# Guess the Effect: Replacements in a Nanobody Facing an RsmG-Family Methyltransferase

Target, an RsmG family class I SAM-dependent methyltransferase from Mycoplasmopsis cynos (possibly one domain of it): MEKYSKKYELQRLCNENNWDFSLFQKYFDLIEEKNKVMNLTGFSGERLWEEGIFESLIFMLKITENQENKIILDIGAGAGFPSIPYALTRPRNKLVIYEPIQKRVNFLNLVVMNLI

Starting nanobody, numbered sequentially along the chain: QVQLVESGGGSVQAGGSLRLSCAASGKGPVIFAMGWFRQAPGKEREGVAALDGLFGSTYYADSVKGRFTVSLDNAKNTVYLQMNSLKPEDTALYYCAAGIATIYGGPDPDDYDYWGQGTQVTVSA

A model of the two together, with the target as the first chain:
Amino acid sequence: MEKYSKKYELQRLCNENNWDFSLFQKYFDLIEEKNKVMNLTGFSGERLWEEGIFESLIFMLKITENQENKIILDIGAGAGFPSIPYALTRPRNKLVIYEPIQKRVNFLNLVVMNLI
Amino acid sequence: QVQLVESGGGSVQAGGSLRLSCAASGKGPVIFAMGWFRQAPGKEREGVAALDGLFGSTYYADSVKGRFTVSLDNAKNTVYLQMNSLKPEDTALYYCAAGIATIYGGPDPDDYDYWGQGTQVTVSA
């Protein structure tokens, strides 16, 4: 079962595209940690990998296909879906993320500044 | 809106050190880059040092490399500029800036969307 998981598929995509899978793992870990004290997402474990992270990435890759040097505005990002998974691929498009809930803004700033 | 508050400026003799702080606060956008700029009287504003949070890239102007260090305290949402071996030509008003687009943190002021009021650094011979 683990070798057919979306986590595994994301690792394969990272290898194929020269993306750093460790950034996706750190993002997953931050969501799981902070979700214990905040209501960031209803997803956890394998559903977080599949429905949160992987599907967000696939969605963003599809809608940005053959697009570059555009500015994408994401309003109400919550836990960072769909924008953060895409941002981790170092895309040629720029992202601007707005979140109206301050606790969620604080989380997203933590994600951005801790993935290193 | 993002608010940026600088502190730590002051007067020192050449060879001295100062540490500038920039605390970011406010609602709305995620911050992807933080930068330090400076402007001396009669000169254009120039990029001094910058940090890209998402990928950890740093920028330093050639005139400050090896003397200045930019760093981040995530817990306090604060970026710092450690300035060592200060020279009279470092005298300027120092600004903190924040960029809200996913961009490489560099010296171009047009990539930054929010600006602090500035803190004065004066280095006497």
């Amino acid at each position: 079962m683990e070798k057919y998981s979306k986590k595994y598929e994301l690792q394969r995509l990272c290898n194929e595209n020269n993306w750093d899978f460790s950034l996706f793992q750190k993002y997953f870990d931050l969501i799981e940690e902070k979700n214990k004290v905040m209501n960031l997402t209803g997803f956890s474990g394998e559903r977080l990998w599949e429905e949160g992270i992987f599907e967000s990435l696939i969605f963003m890759l599809k809608i940005t296909e053959n697009q570059e040097n555009k500015i994408i505005l994401d309003i109400g990002a919550g836990a960072g879906f769909p924008s953060i998974p895409y941002a981790l691929t170092r895309p040629r498009n720029k992202l601007v993320i707005y979140e109206p809930i301050q606790k969620r803004v604080n989380f997203l700033n933590l994600v951005v500044m801790n993935l290193i | 809106q993002v608010q940026l508050v600088e502190s730590g400026g002051g007067s020192v003799q050449a060879g001295g050190s100062l540490r500038l702080s920039c605390a970011a606060s406010g609602k709305g956008p995620v911050i992807f880059a933080m930068g330090w700029f400076r402007q001396a009287p009669g000169k254009e504003r120039e990029g001094v040092a910058a940090l890209d949070g998402l990928f950890g890239s740093t920028y330093y102007a050639d005139s400050v490399k090896g003397r200045f260090t930019v760093s981040l305290d995530n817990a306090k949402n604060t970026v710092y500029l450690q300035m060592n071996s200060l020279k009279p030509e470092d005298t300027a008003l120092y600004y903190c800036a924040a960029g809200i687009a996913t961009i490489y943190g560099g010296p171009d002021p047009d990539d930054y969307d929010y600006w602090g009021q500035g803190t004065q650094v004066t280095v006497s011979a």

Nothing here was measured: the structures, and every effect on binding, are a model's predictions.

## Trial 1: V30Y

Binder residue V30 sits in CDR1. Its backbone pairs by hydrogen bonds with the backbone of target strand residue I97, and its side chain rests against target residues I97 and L108. What happens when this compact side chain becomes a large aromatic one with a hydroxyl?

Prediction: the variant ranks far lower, and the starting design remains the current lead. The model finds no placement it trusts for Y30, so there are no new contacts to read. A likely reason is size: tyrosine may be too bulky for the space valine fills.

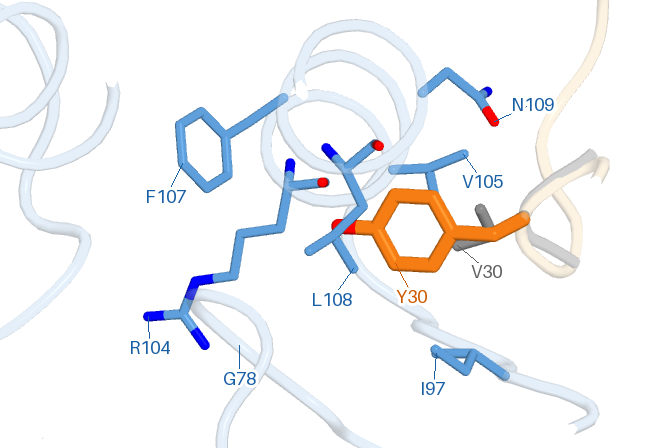
V30Y laid onto the earlier design's pose, near target residues I97, L108 and N109, with the old side chain gray, the new one orange and the target's residues blue. Each close-up shows one of several predicted models, with close polar atoms joined by dashes; a bond that most other predictions lack is treated as absent in the text.

## Trial 2: F32V

Also in CDR1, binder residue F32 lies against I97 on the target's strand and V112 on its helix. Can valine, still hydrophobic but much smaller, do the same work?

Prediction: it ranks far lower, and the current lead is unchanged. The modelled position of V32 is too uncertain to interpret. The loss of aromatic bulk probably leaves I97 and V112 less well covered.

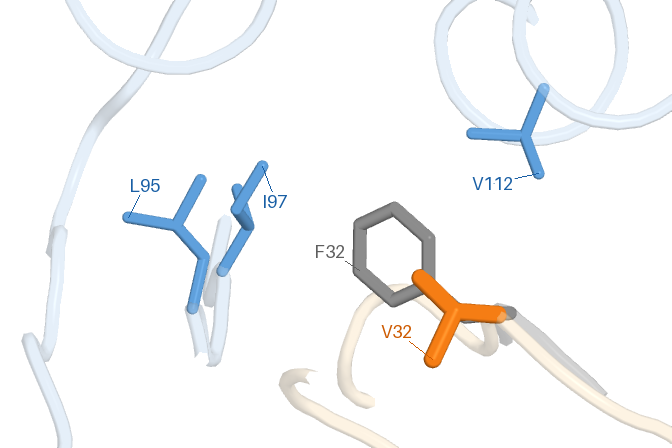
F32V laid onto the earlier design's pose, with target residues L95, I97 and V112.

## Trial 3: L54S

Binder residue L54, in CDR2, touches the target's helix at V112, both through side-chain packing and through a backbone-to-backbone hydrogen bond. How does the design fare with a short, polar serine here?

Prediction: the replacement ranks far lower and is not kept. No dependable pose emerges for S54. The inference is simple: serine offers little hydrophobic surface to a target residue that is itself hydrophobic.

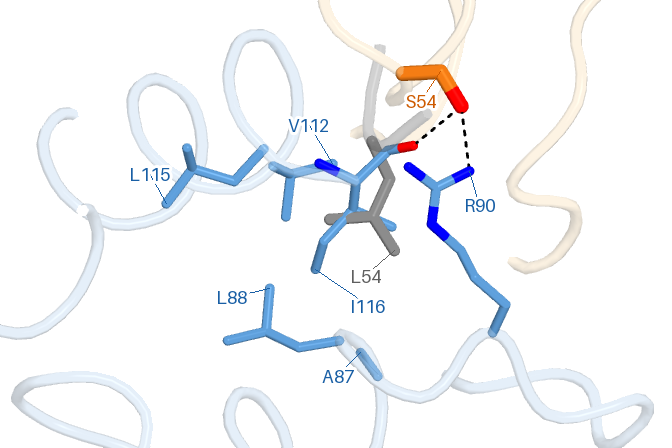
L54S beside target residues A87, L88, V112 and L115.

## Trial 4: V30P

This trial returns to binder residue V30, with its backbone pairing to I97 and its packing on I97 and L108. Proline is similar in size to valine, but it is rigid and lacks a backbone N–H. Does the swap hold up?

Prediction: no, it ranks far lower, and the current lead stands. Again the model cannot place the new residue reliably. Proline's altered backbone may disturb the pairing with I97, so similar size alone does not appear to be enough at this position.

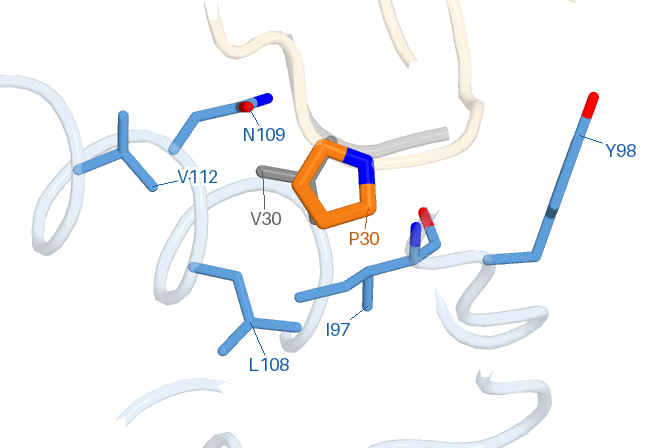
V30P laid onto the earlier design's pose, near target residues I97, Y98, L108 and V112.

## Trial 5: P29F

Next door in CDR1, binder residue P29 packs against Y98, at the end of the target's strand. What might a large, flat aromatic ring do in its place?

Prediction: the design ranks far higher, and P29F is carried forward in the new current lead. F29 keeps the contact with Y98 and adds one with V96. The larger hydrophobic surface, with an aromatic ring facing an aromatic residue, plausibly accounts for the gain.

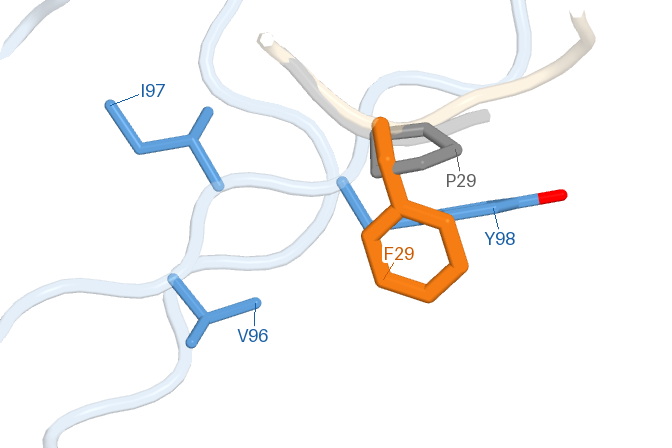
P29F with target residues V96, I97 and Y98.

## Trial 6: K27D, D52Y, A101L and Y104F

Four binder positions change together. K27, in CDR1, grazes Y98 and Q102; D52, in CDR2, has a marginal contact with I116; A101, in CDR3, packs on K94; and Y104, also in CDR3, just reaches R90. Do the replacements help as a set?

Prediction: the set ranks far lower, and none of it is kept. L101 now packs on V96 and F104 on K94, but neighboring binder residue I100 loses its own contact with V96. D27 keeps only a slight touch on Y98, and Y52 has no lasting contact. One possible factor is charge, since K27D puts an acidic group where a basic one stood, but the trial cannot separate the four effects.

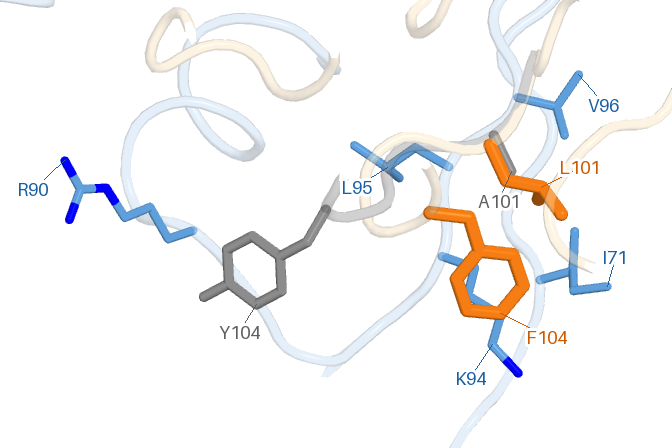
A101L and Y104F near target residues R90, K94, L95 and V96.

## Trial 7: F29L

In the current lead, binder residue F29 spans V96 and Y98. Leucine is hydrophobic too, but smaller and not aromatic. Is it an adequate stand-in?

Prediction: it ranks far lower, so F29 stays. L29 still packs on Y98 but no longer on V96. That lost surface may contribute, although it is a modest change for so large a drop.

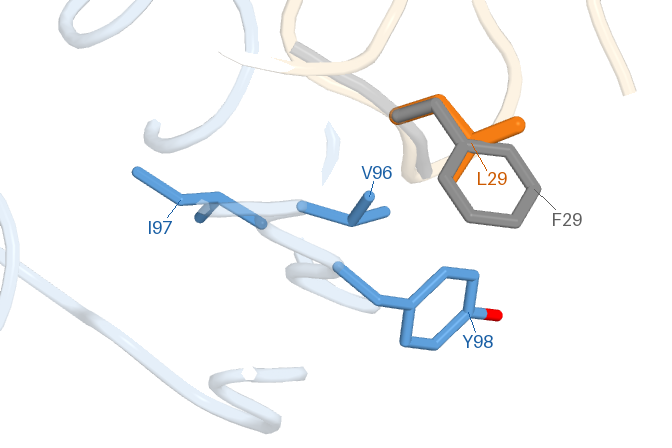
F29L with target residues V96, I97 and Y98.

## Trial 8: I31S

Binder residue I31, in CDR1, makes a hydrogen bond from its backbone to N109 on the target's helix. If the backbone makes the bond, does it matter when the side chain becomes a small polar one?

Prediction: the variant ranks far lower, and the current lead is unchanged. The model gives no trustworthy position for S31. The listed contact does not explain the result, because serine also has a backbone that could, in principle, make this bond.

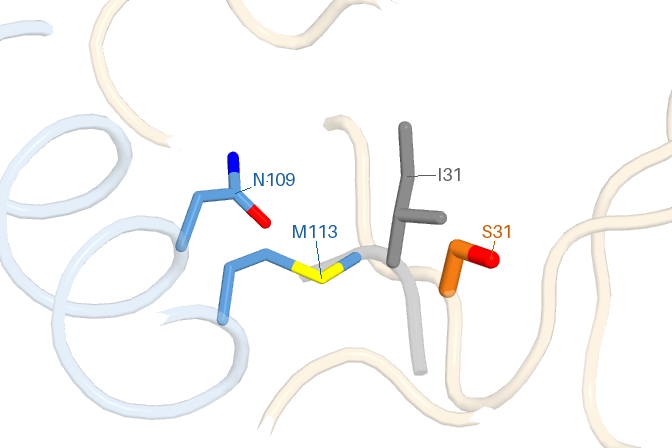
I31S laid onto the earlier design's pose, with target residues N109 and M113.

## Trial 9: I31L, F32L, I100Y and D111E

This trial combines two CDR1 replacements with two in CDR3. On the binder, I31 bonds through its backbone to N109, F32 packs on I97 and V112, I100 packs on V96, and D111 lies at the edge of contact with K94. Three of the swaps keep some of the old character, while I100Y brings in a larger, more polar ring. What is the combined effect?

Prediction: the combination ranks far lower and is dropped. None of the four new residues is placed with confidence. F32L again removes an aromatic ring facing I97 and V112, which may weaken that patch, but its share of the blame cannot be isolated.

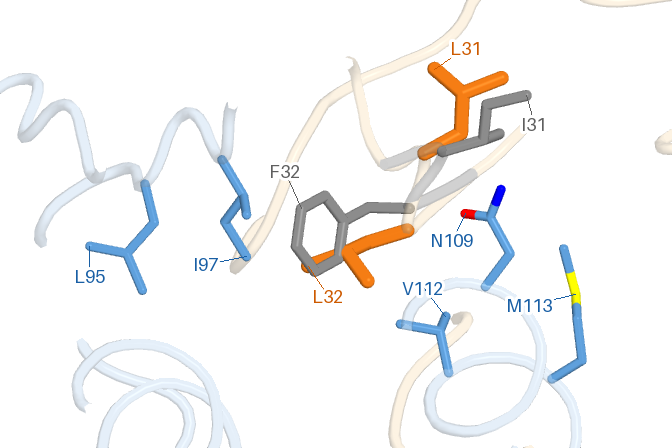
I31L and F32L near target residues I97, N109, V112 and M113.

## Trial 10: G53F

Binder residue G53, in CDR2, has no side chain beyond a hydrogen and only skims V112, M113 and I116 near the end of the target's helix. What if a phenylalanine is put there?

Prediction: the design ranks higher, and G53F joins P29F in the current lead. F53 now packs on V112 and M113. Nearby, the binder's framework residues N74 and N77 gain packing on N114 and M113 respectively, while L54 gives up its backbone hydrogen bond with V112. The added hydrophobic surface likely outweighs that lost bond.

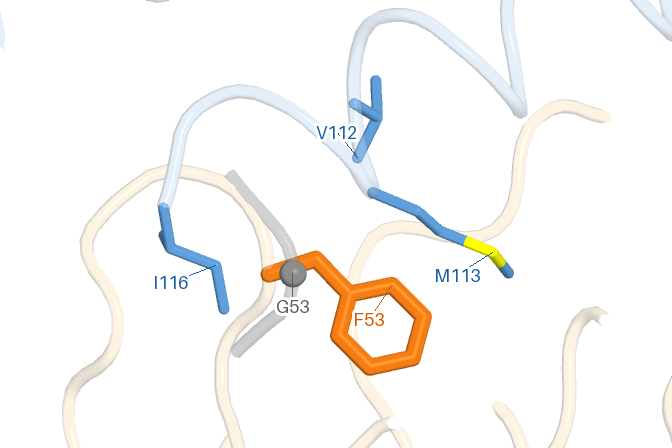
G53F with target residues V112, M113 and I116.

## Trial 11: D52E, G99A, G105L and P107D

One CDR2 residue and three CDR3 residues change at once. In the current lead, none of the four, D52, G99, G105 or P107, has a lasting contact with the target. Can replacements away from the contact surface shift the ranking?

Prediction: yes, the set ranks higher, and all four replacements are carried forward. Yet none of the new residues gains a steady contact, and two unchanged binder residues lose packing: A101 on K94 and T102 on L95. The contacts therefore do not explain the improvement, nor can it be assigned to any one of the four.

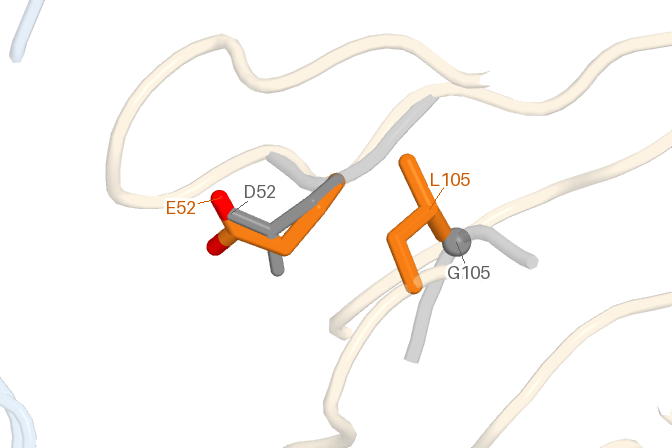
D52E and G105L, with no target residue close enough to be drawn.

## Trial 12: L54I

Binder residue L54 now meets V112 through packing alone. Isoleucine has the same number of carbons, arranged differently. Does the rearrangement matter?

Prediction: hardly, as the variant ranks level with the current lead, which is retained. I54 still packs on V112 and adds L115, while the side chain of N74 gains a hydrogen bond to the backbone of M113. Similar size and hydrophobicity probably explain why so little changes, in contrast to serine at the same position.

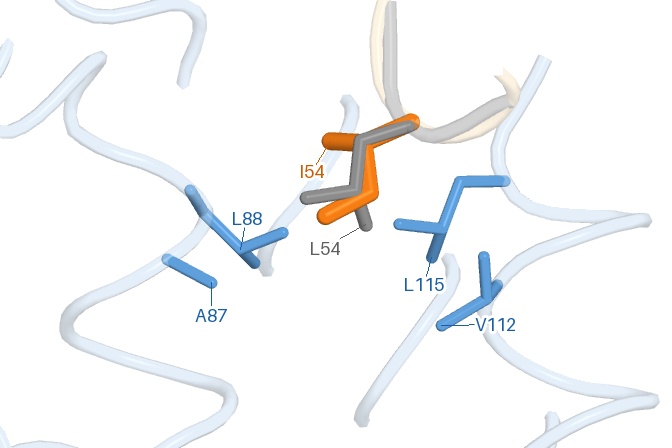
L54I near target residues A87, L88, V112 and L115.

## Trial 13: F29L

The replacement from trial 7 is tried again, now in a lead that also carries G53F and the four changes from trial 11. Here binder residue F29 packs on V96 and Y98, and its backbone hydrogen-bonds to N109. Does leucine fare as it did before?

Prediction: this time it ranks about the same, and F29 is kept. L29 holds on to Y98 and the bond to N109 but loses V96, and the backbone bond from binder residue G26 to Q102 disappears. Leucine's remaining hydrophobic contact may be sufficient here, so the cost of this swap seems to depend on the rest of the design.

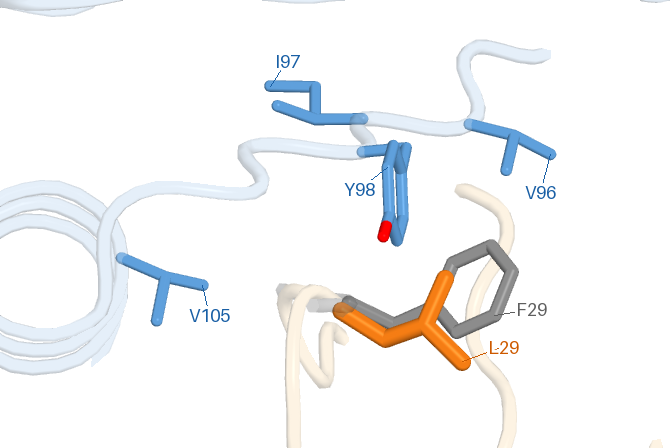
F29L in the later lead, with target residues V96, I97, Y98 and V105.

## Trial 14: F53L, F55D, I100M and A101V

Two CDR2 and two CDR3 residues change. On the binder, F53 packs on V112 and M113; F55 packs on L23, L88 and R90; I100 packs on V96; and A101 lightly touches L95 and V96. F55D places a negative charge near the positive R90. Is that a good trade?

Prediction: the set ranks far lower and is rejected. D55 does form a salt bridge with R90, but it loses L23 and L88. L53 keeps its contacts, M100 has only faint ones, and V101 packs on K94 and V96. Binder residues L51 and L72 also gain packing on I116. Swapping a hydrophobic ring for a charge beside two leucines is a plausible cause, though not an isolated one.

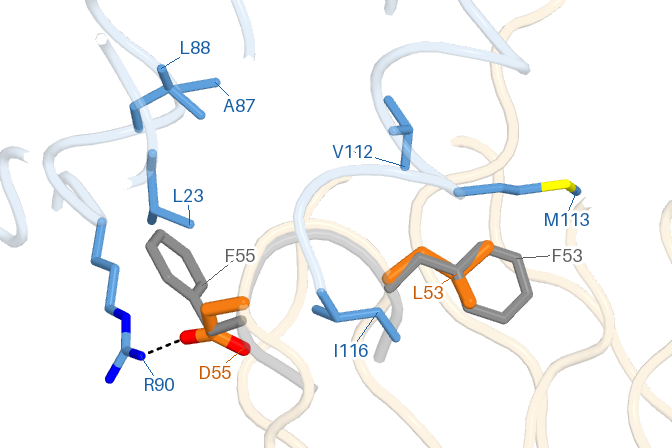
F53L and F55D with target residues L23, L88, R90, V112 and M113.

## Trial 15: I31T

Binder residue I31 still bonds to N109 through its backbone. Threonine is polar like serine but has an extra methyl group. Where does it land?

Prediction: it ranks about the same, and I31 stays in the current lead. T31 keeps the backbone bond to N109, while F29 loses its own. That preserved contact fits the small effect, but does not show why serine, tested in an earlier lead, did so badly.

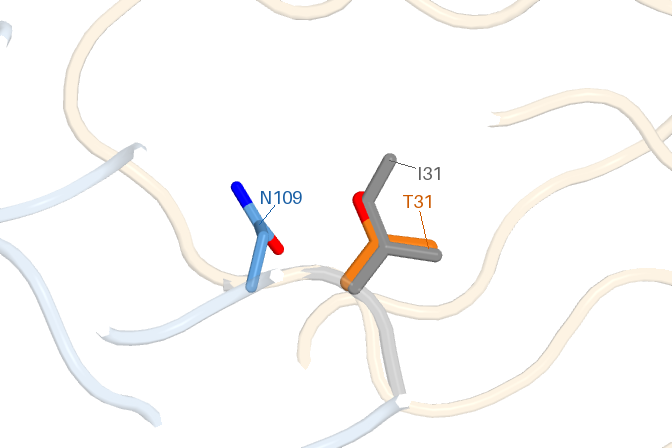
I31T with target residue N109.

## Trial 16: G28L, F32I, F55D and T102Y

Four binder residues change in three loops. G28 pairs backbone to backbone with E99; F32 packs on I97 and V112; F55 covers L23, L88 and R90; and T102 hydrogen-bonds to the backbone of L95 through both its backbone and its side chain. Can the interface absorb all four replacements?

Prediction: it ranks far lower, and the current lead stands. No reliable pose is found for any of the new residues. Losing two aromatic side chains from hydrophobic contacts is a reasonable suspect, but the individual effects remain unknown.

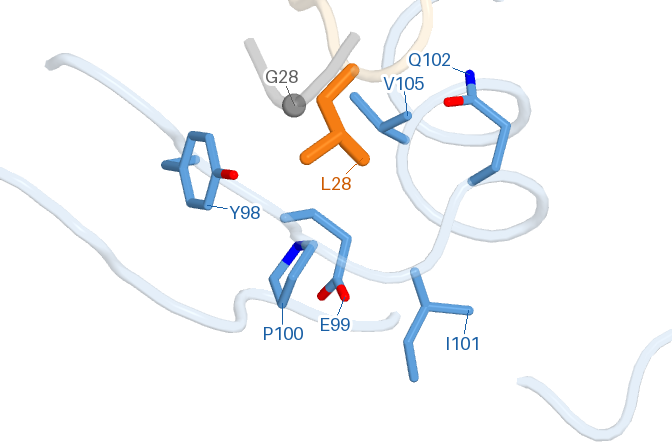
G28L laid onto the earlier design's pose, near target residues Y98, E99, Q102 and V105.

## The overall best design

The best design is the lead from trial 11, carrying P29F, G53F, D52E, G99A, G105L and P107D. It is predicted to rank far higher than the starting nanobody.

Final nanobody sequence: QVQLVESGGGSVQAGGSLRLSCAASGKGFVIFAMGWFRQAPGKEREGVAALEFLFGSTYYADSVKGRFTVSLDNAKNTVYLQMNSLKPEDTALYYCAAAIATIYLGDDPDDYDYWGQGTQVTVSA

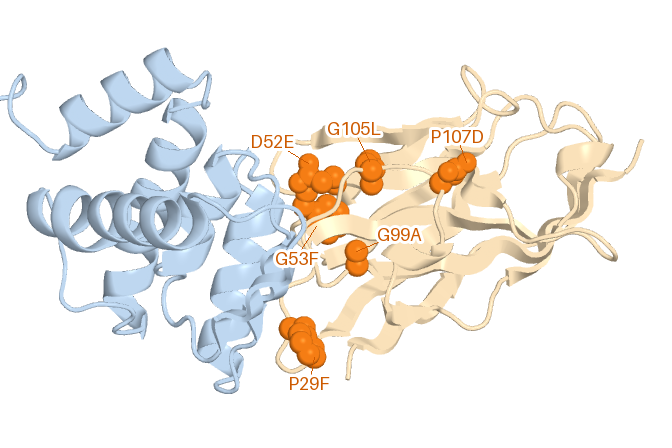
The whole final complex, with the target pale blue, the binder pale orange and the side chains that differ from the start shown as orange spheres.

## What this target wants from a binder

The predictions favor a hydrophobic surface laid across the target's strand, from K94 to Y98, and its neighboring helix, around L108 to M113. In CDR1, position 30 favors valine, with tyrosine and proline both far worse. Position 32 favors phenylalanine: valine alone fails, while leucine and isoleucine were tried only in losing combinations. Position 29 favors a sizeable hydrophobic residue over proline; phenylalanine is the safer choice, since leucine's effect varies with the surrounding design. Position 31 tolerates threonine in the later lead, but serine fared badly in an earlier one.

In CDR2, position 53 gains from phenylalanine against V112 and M113. Position 54 needs a hydrophobic side chain, with leucine and isoleucine about equal and serine poor. At position 55, phenylalanine covers L23, L88 and R90; aspartate appears only in sets that fail, so avoiding it is sensible but unproven.

In CDR3, I100 packs on V96 and T102 hydrogen-bonds to L95. Both are worth keeping, although their replacements were never tested alone. Finally, the gain from D52E, G99A, G105L and P107D is best treated as belonging to the set, because no contact explains it.